Target, bacterial small ribosomal subunit protein bS16: MVKIRLKRMGKKRKPFYHVVVADARTARDGKIIDKVGTYDPMTTPSTINIDLEKVTTWIKNGAKPTETAKKLIDIAEKAGK

Starting binder, a nanobody: QVQLVESGGGVVQAGGSLRLSCAASGSTDYILTMAWYRQAPGNVRRLVAAINAVTDVTNYEDSVRGRFTISRDNAENTVSLQMNSLKPEDTAIYYCNVIQANARIRGFVSSWGQGTQVTVSS

Computed backbone of the complex, before any changes:
């Protein structure tokens, strides 16, 4: 099963996330299939960069977003990001 | 629009503790950030602590790090600030802030409470 999830990057006190497509069987630190965006929670407002066309295509092809990824995708759609 | 109501302010001796609470009601969908700001007399309003509603990542002003703890209750749409080891320089009006996505403007809207006074005496 293919998932869309947040992959934590950056330093322990400066979190930064990639929004990635990965096989559910792959470890969290393992290889990704595709990168569909970034998320910086440390800015005000948080900086969201998501390729919503890529996300829509992956979901149409059977990828399942995690709850955290879904929340972020929903916010990005509403804010036009 | 979200409506924000702060509570928990008051007068306390230096070294004491207070817990502020902010309840969000109304249109609470697509909240990105919940935060506390403060404003001392003659100063600009400044960030004290923020919590990200997506990842729960927290951020603190340097002068409060280790003394204050921001937290939220998703079920009650409440953000709280536990303030320990209070100092006279913490005296200020504390404001709750929510940042939320808004489709109509294709962006973010910032909402503020009316503020709650915290006074720390020597």

The site spans a target helix bearing Lys71, Ile75, Lys78 and Ala79, strand residues Pro15, Tyr17, Tyr39 and Ile48, and a loop including Pro41 to Ser46. The binder's CDR2 sits around target Tyr39, while CDR1 and CDR3 meet the helix and loop. Numbering is sequential along each chain, and all mutations are in the binder.

All structures and effects on binding here are computed, not measured. Each mutant is compared with the parent sequence, the best design so far.

Problem: Is the p.Thr55Val/p.Ala103Gln mutant predicted to bind more strongly?

Solution: Yes, it is predicted to bind more strongly and becomes the parent sequence. In CDR2, Val55 keeps target Tyr17 and Tyr39 and adds Pro41, plausibly because a methyl suits these rings better than a hydroxyl. In CDR3, Gln103 adds a hydrogen bond to target Lys78. Either mutation could be responsible.

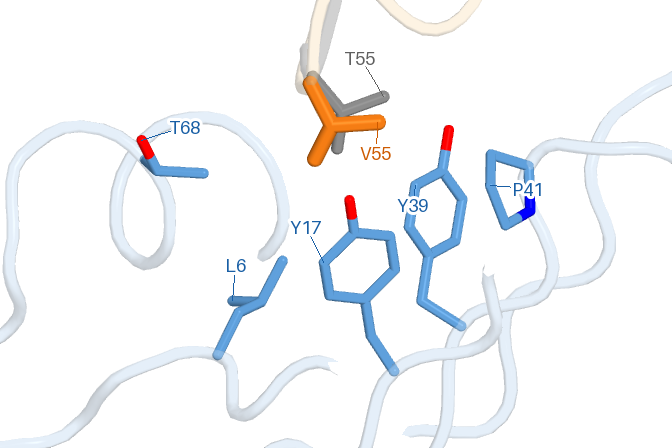
The p.Thr55Val site, old side chain gray and new orange, with target Tyr17, Tyr39 and Pro41 in blue. Each close-up shows one of several predicted models, with close polar atoms joined by dashes; the text goes by what most predictions agree on, which may be fewer bonds.

Problem: Does p.Gln103Trp/p.Arg106Ala do anything to binding?

Solution: Yes, it weakens predicted binding. Trp103 keeps the backbone hydrogen bond to target Lys78 but loses glutamine's additional one, and the shorter Ala106 gives up target Gly80. Both losses may matter.

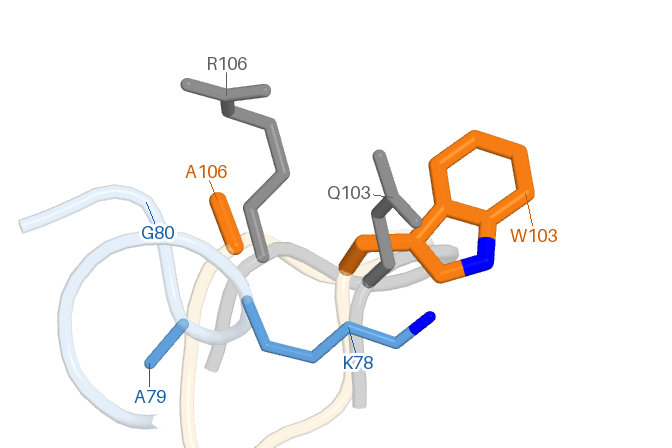
The p.Gln103Trp/p.Arg106Ala sites beside target Lys78, Ala79 and Gly80.

Problem: Can you tell whether p.Tyr30Gln/p.Thr33Val/p.Arg106Met helps or harms the interface?

Solution: Predicted binding suffers greatly. In the parent sequence, Tyr30 lies against the target helix, Thr33 grazes target Ser46 and Arg106 meets target Gly80. The mutant cannot be placed reliably, so the cause is unclear.

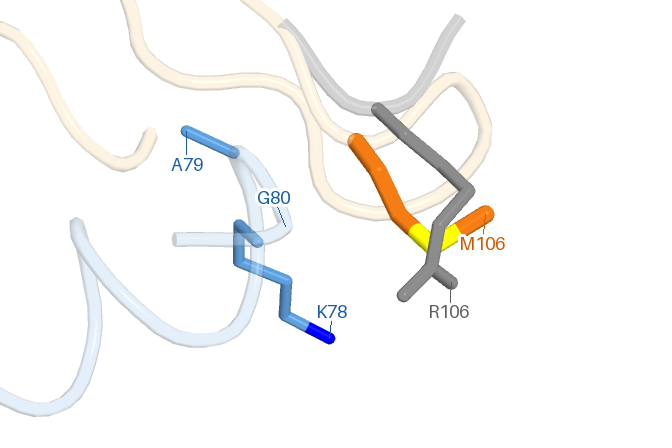
The p.Arg106Met mutation, overlaid on the parent structure near target Lys78, Ala79 and Gly80.

Problem: Should p.Tyr30Asn/p.Leu32Ala/p.Gln103Ala be considered a gain-of-binding mutant?

Solution: Yes, it gains predicted binding and becomes the parent sequence. The smaller Asn30 and Ala32 in CDR1 only skim the target, Ala103 loses the hydrogen bonds to target Lys78, and Asn52 loses its bond to target Ser46. These thinner contacts do not explain the gain.

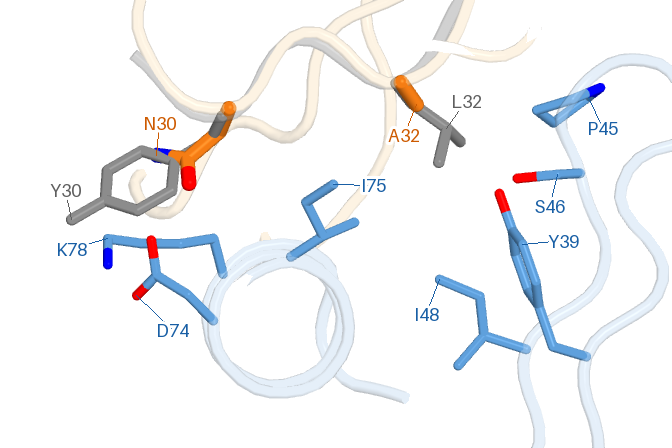
The p.Tyr30Asn/p.Leu32Ala sites with target Ser46, Ile75 and Lys78.

Problem: Is p.Asn30Tyr/p.Asn52Asp expected to tighten binding?

Solution: No, predicted binding is comparable, so the parent sequence stays. Tyr30 regains target Asp74 and Lys78, and Asp52 hydrogen-bonds to target Tyr39 just as the similarly shaped asparagine does. Among changes that may cancel out, Ala53 gains a backbone bond to target Lys71 while Val55 loses target Tyr39.

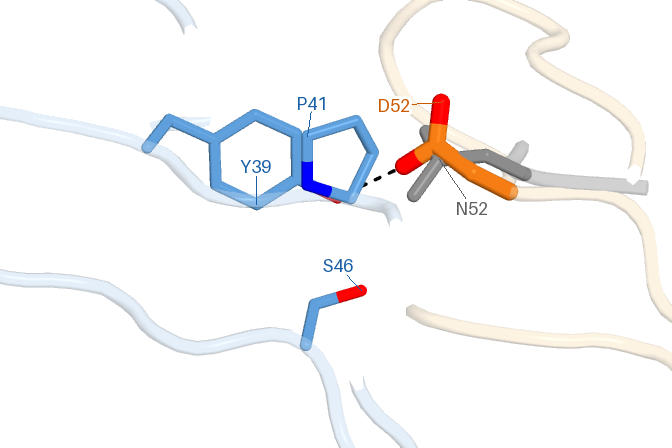
The p.Asn52Asp site with target Tyr39, Pro41 and Ser46.

Problem: Does p.Val55Tyr/p.Ala103Trp/p.Arg106His affect binding at all?

Solution: Yes, it sharply weakens predicted binding, leaving no dependable arrangement. Tyrosine may be too large for Val55's place against target Tyr17, Tyr39 and Pro41, though the CDR3 mutations beside target Lys78 and Gly80 could contribute.

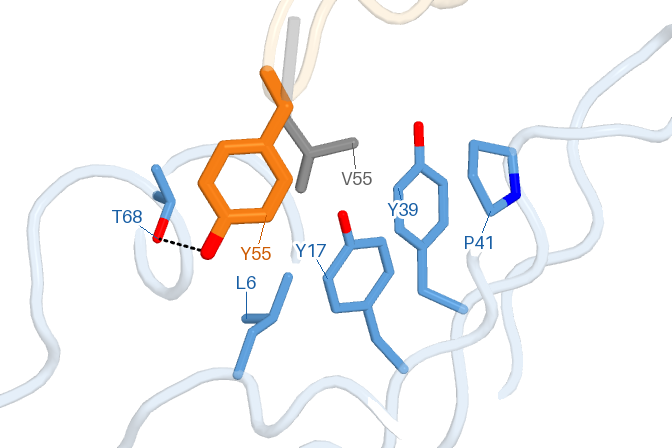
The p.Val55Tyr site among target Tyr17, Tyr39 and Pro41.

Problem: Would p.Val54Gly/p.Ala101Leu damage or benefit the interface?

Solution: Binding is expected to suffer badly, and the mutant's placement is uncertain. Glycine removes the side chain that meets target Tyr39 and Leu72, while leucine may crowd target Ile75, Lys78 and Ala79, where Ala101 nestles.

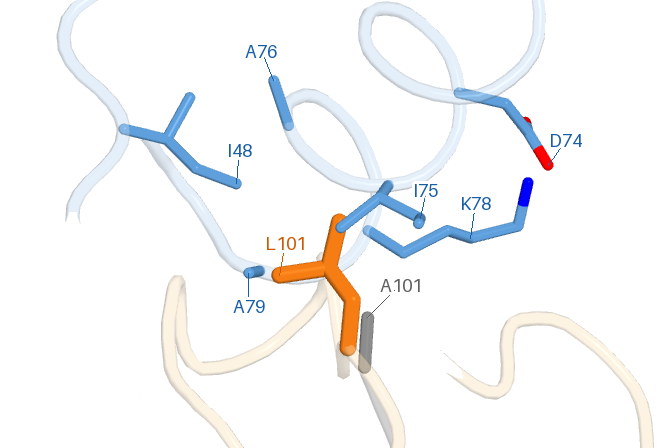
The p.Ala101Leu mutation, overlaid on the parent structure near target Ile75, Lys78 and Ala79.

Problem: Does p.Thr58Pro/p.Val109Glu count as a gain in binding?

Solution: No, the prediction is neutral. Binder position 58 only brushes target Met42 before and after, and position 109 makes no lasting contact, which probably explains the tolerance.

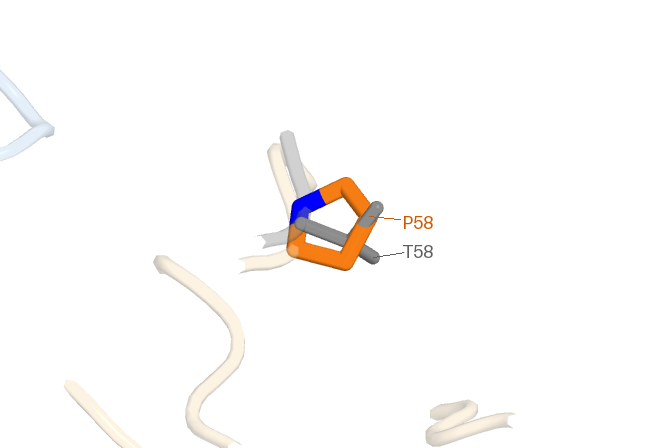
The p.Thr58Pro site, with no target residue near enough to draw.

Problem: Is the p.Ala101Tyr/p.Gly107Met mutant predicted to bind more tightly?

Solution: No, it is predicted to bind far more weakly, with no trustworthy placement. Tyrosine may not fit where Ala101 meets the target helix, and replacing flexible Gly107 may disturb its backbone hydrogen bond to target Ala79.

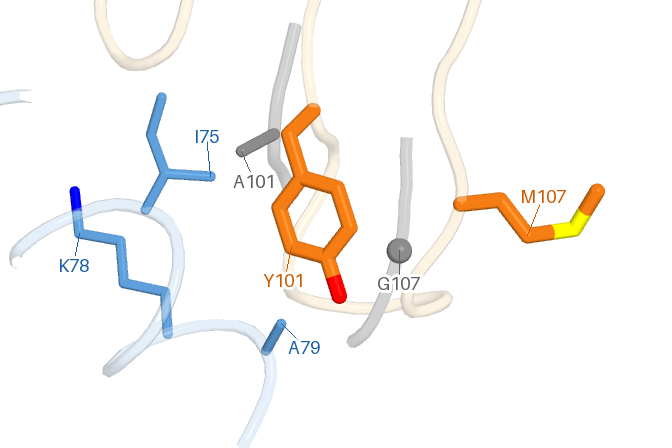
The p.Ala101Tyr/p.Gly107Met sites with target Ile75, Lys78 and Ala79.

Problem: Does p.Val55Asp/p.Val57Thr change binding?

Solution: Yes, it greatly weakens modelled binding. Asp55 hydrogen-bonds to target Tyr39 but leaves Tyr17 and Pro41, Thr57 leaves target Pro15, and binder Asn52 loses its packing. New hydrogen bonds to target Ser46 and Met42 apparently cannot compensate, suggesting that this patch prefers nonpolar cover.

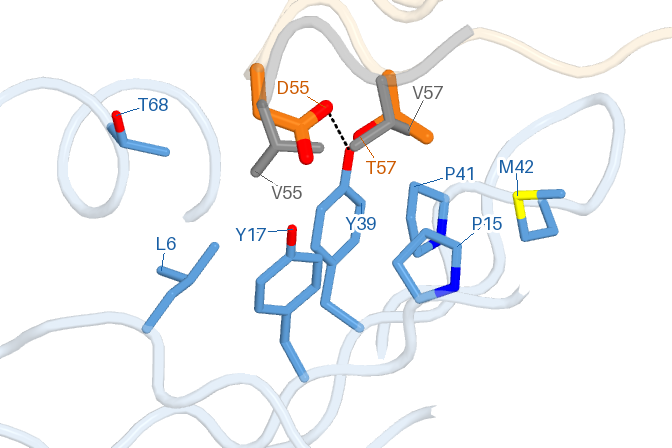
The p.Val55Asp/p.Val57Thr sites with target Pro15, Tyr17, Tyr39 and Pro41.

Problem: Can you tell how the interface fares with p.Val55Ile/p.Gly107Tyr?

Solution: Predicted binding suffers. Ile55 keeps valine's partners, but neighbouring Val54 loses target Tyr39, and Tyr107 lacks glycine's backbone bond to target Ala79. Added bulk may shift either loop.

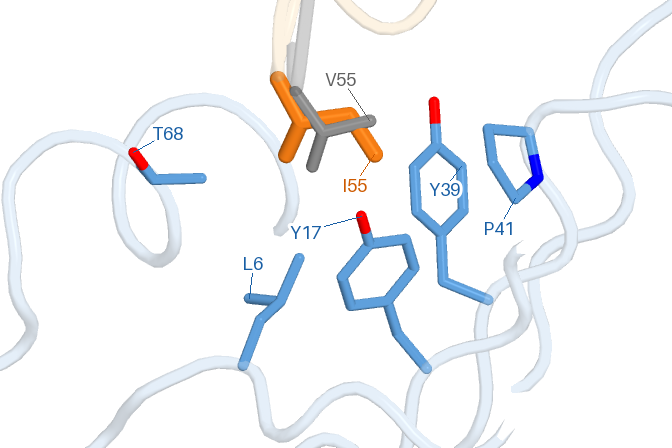
The p.Val55Ile site among target Tyr17, Tyr39 and Pro41.

Problem: Should p.Ala101Tyr/p.Asn102Lys be considered a gain-of-binding mutant?

Solution: No, the predicted loss is large, and no reliable complex emerges. Lys102 could be repelled by target Lys78, which Asn102 grazes. However, every mutant enlarging Ala101 has fared very poorly, suggesting little room against the helix.

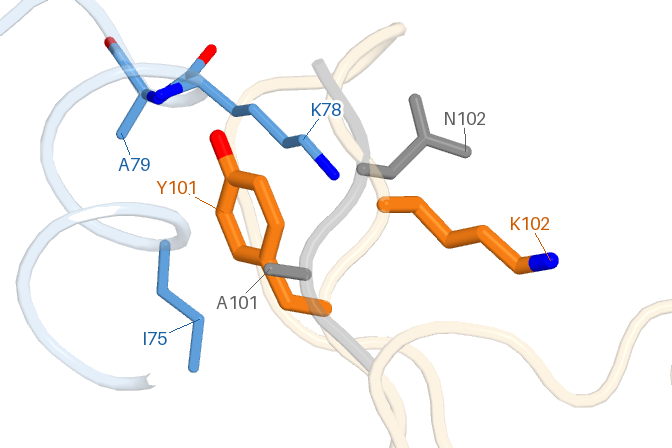
The p.Ala101Tyr/p.Asn102Lys sites beside target Ile75, Lys78 and Ala79.

Problem: Is p.Ile99Ser/p.Phe108Asp predicted to strengthen binding?

Solution: No, predicted binding is much weaker, and the binder's position is unresolved. Ile99 and Phe108 both cover target Pro45 in the parent sequence, with Phe108 also reaching target Ile75 and Ala79. Small polar replacements probably serve this nonpolar surface poorly.

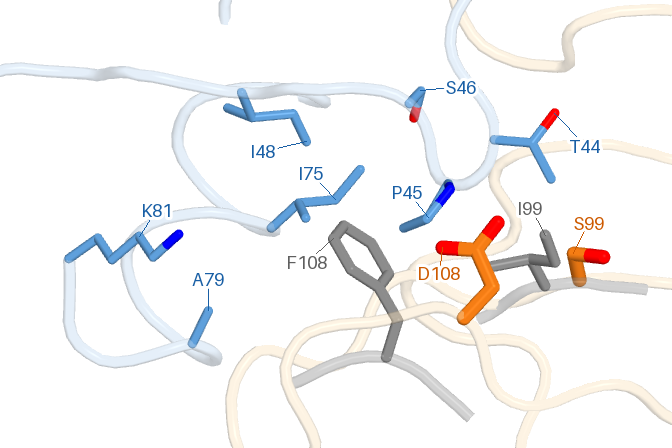
The p.Ile99Ser/p.Phe108Asp sites with target Pro45, Ile75 and Ala79.

Problem: Does p.Ala32Ile/p.Asn52Asp do anything to binding?

Solution: Yes, it strengthens predicted binding, and this mutant becomes the parent sequence. Ile32 fills in against target Ser46, Ile48 and Ile75. Asp52 and Thr33 gain hydrogen bonds to target Ser46, and the Ala53 backbone gains one to target Lys71. Asp52 brings no gain when paired with Tyr30, so the benefit may come from isoleucine's nonpolar packing or from the combination.

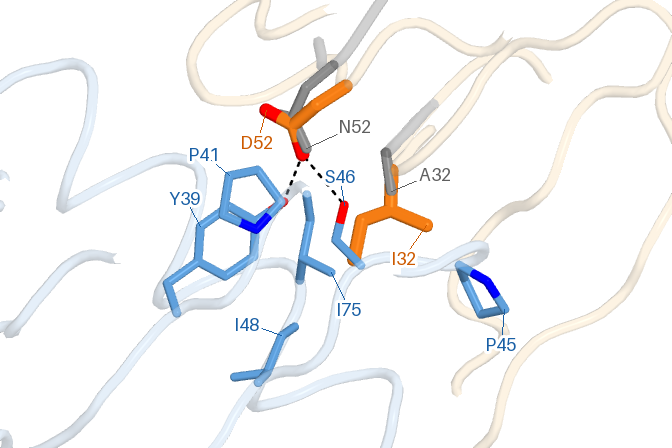
The p.Ala32Ile/p.Asn52Asp sites with target Tyr39, Ser46, Ile48 and Ile75.

Problem: Would p.Asn59Ser/p.Asn102Asp damage or benefit the interface?

Solution: Neither, as binding is expected to hold. The shorter Ser59 loosens contact with target Met42, and Asp102 only skims target Lys78 despite their opposite charges. Both positions seem peripheral.

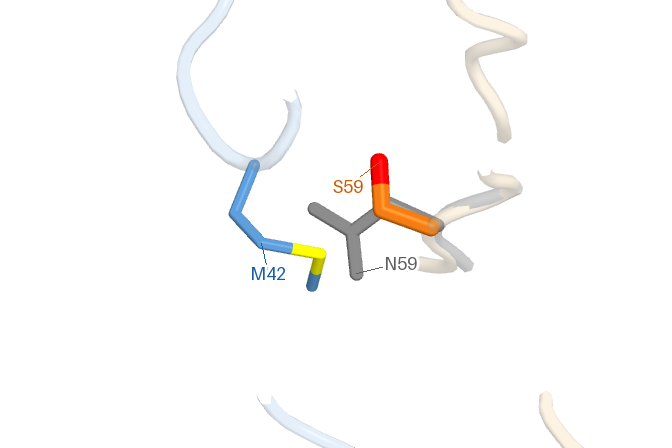
The p.Asn59Ser site beside target Met42.

Problem: Does p.Ile31Val/p.Val57Thr count as a gain in binding?

Solution: No, predicted binding is about the same. Val31 remains at the margin, and Thr57, shaped like valine, keeps target Pro15 and Pro41. This points toward Asp55 as the trouble in p.Val55Asp/p.Val57Thr, although the parent sequences differ.

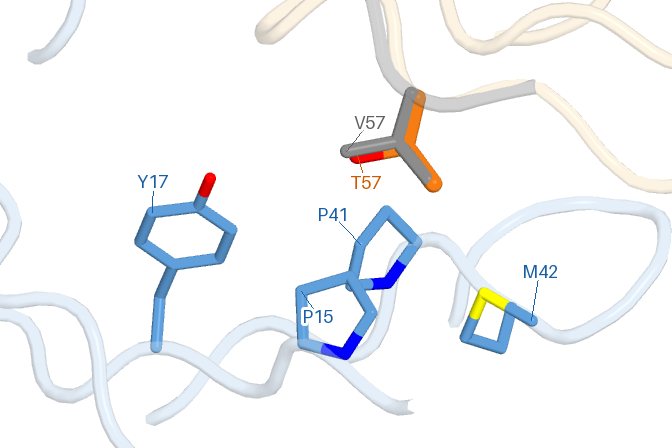
The p.Val57Thr site with target Pro15 and Pro41.

Problem: Is the p.Ile32Thr/p.Val57Leu mutant expected to bind more strongly?

Solution: No, it is expected to bind more weakly. The smaller, polar Thr32 keeps only target Ile75, and Thr33 and Asp52 lose their bonds to target Ser46. These losses seem to outweigh Leu57's added contact with target Met42.

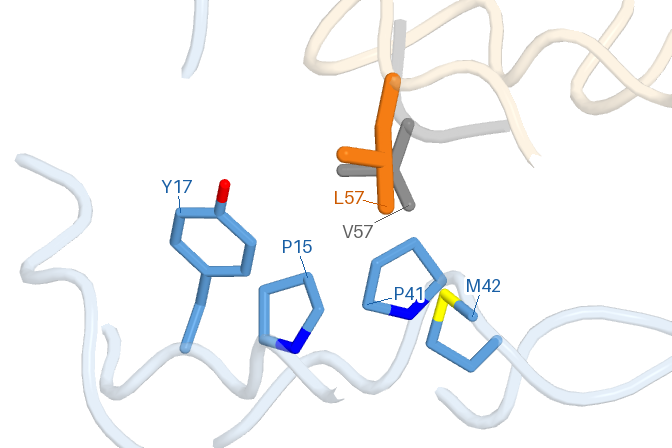
The p.Val57Leu site with target Pro15, Pro41 and Met42.

Problem: Does p.Ile32Pro/p.Thr33Pro/p.Val55Thr affect binding at all?

Solution: Yes, it weakens predicted binding. Neither proline holds contact with the target, perhaps because their rigid rings reshape CDR1. Thr55 trades target Pro41 for Tyr39, and Ala53 loses its bond to target Lys71. A new salt bridge from Asp29 to target Lys78 appears insufficient to compensate.

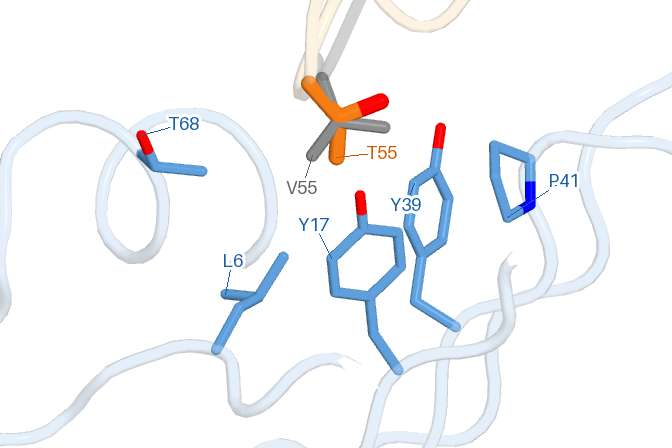
The p.Val55Thr site among target Tyr17, Tyr39 and Pro41.

The best design overall carries p.Tyr30Asn/p.Leu32Ile/p.Asn52Asp/p.Thr55Val and is predicted to bind far better than the starting nanobody.

Final sequence: QVQLVESGGGVVQAGGSLRLSCAASGSTDNIITMAWYRQAPGNVRRLVAAIDAVVDVTNYEDSVRGRFTISRDNAENTVSLQMNSLKPEDTAIYYCNVIQANARIRGFVSSWGQGTQVTVSS

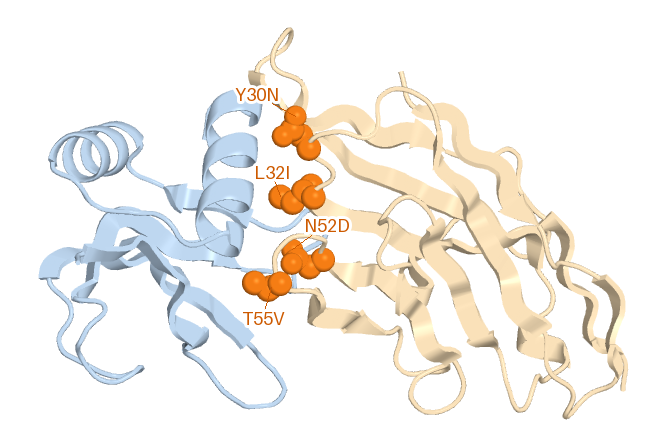
The final complex, target pale blue and binder pale orange, with side chains that differ from the start as orange spheres.

The predictions favor closely fitted nonpolar contacts supported by hydrogen bonds, though each position's preference is inferred from combined mutations. In CDR2, they favor valines at 54, 55 and 57 over target Pro15, Tyr17, Tyr39, Pro41 and Leu72, with threonine tolerated at 57, and Asp52 bonding to target Tyr39 and Ser46. In CDR1, they favor Ile32 against target Ile48 and Ile75, and Thr33 bonding to the backbone of target Ser46. Binder position 30 needs no aromatic ring.

In CDR3, they favor small Ala101 and Gly107 beside the target helix, and hydrophobic Ile99 and Phe108 over target Pro45. Arg106 is best kept, since every mutant replacing it fares worse. The predictions argue against bulk at binder positions 101 and 107, charge or a large ring at 55, small polar residues at 32, 99 and 108, glycine at 54, and prolines at 32 and 33.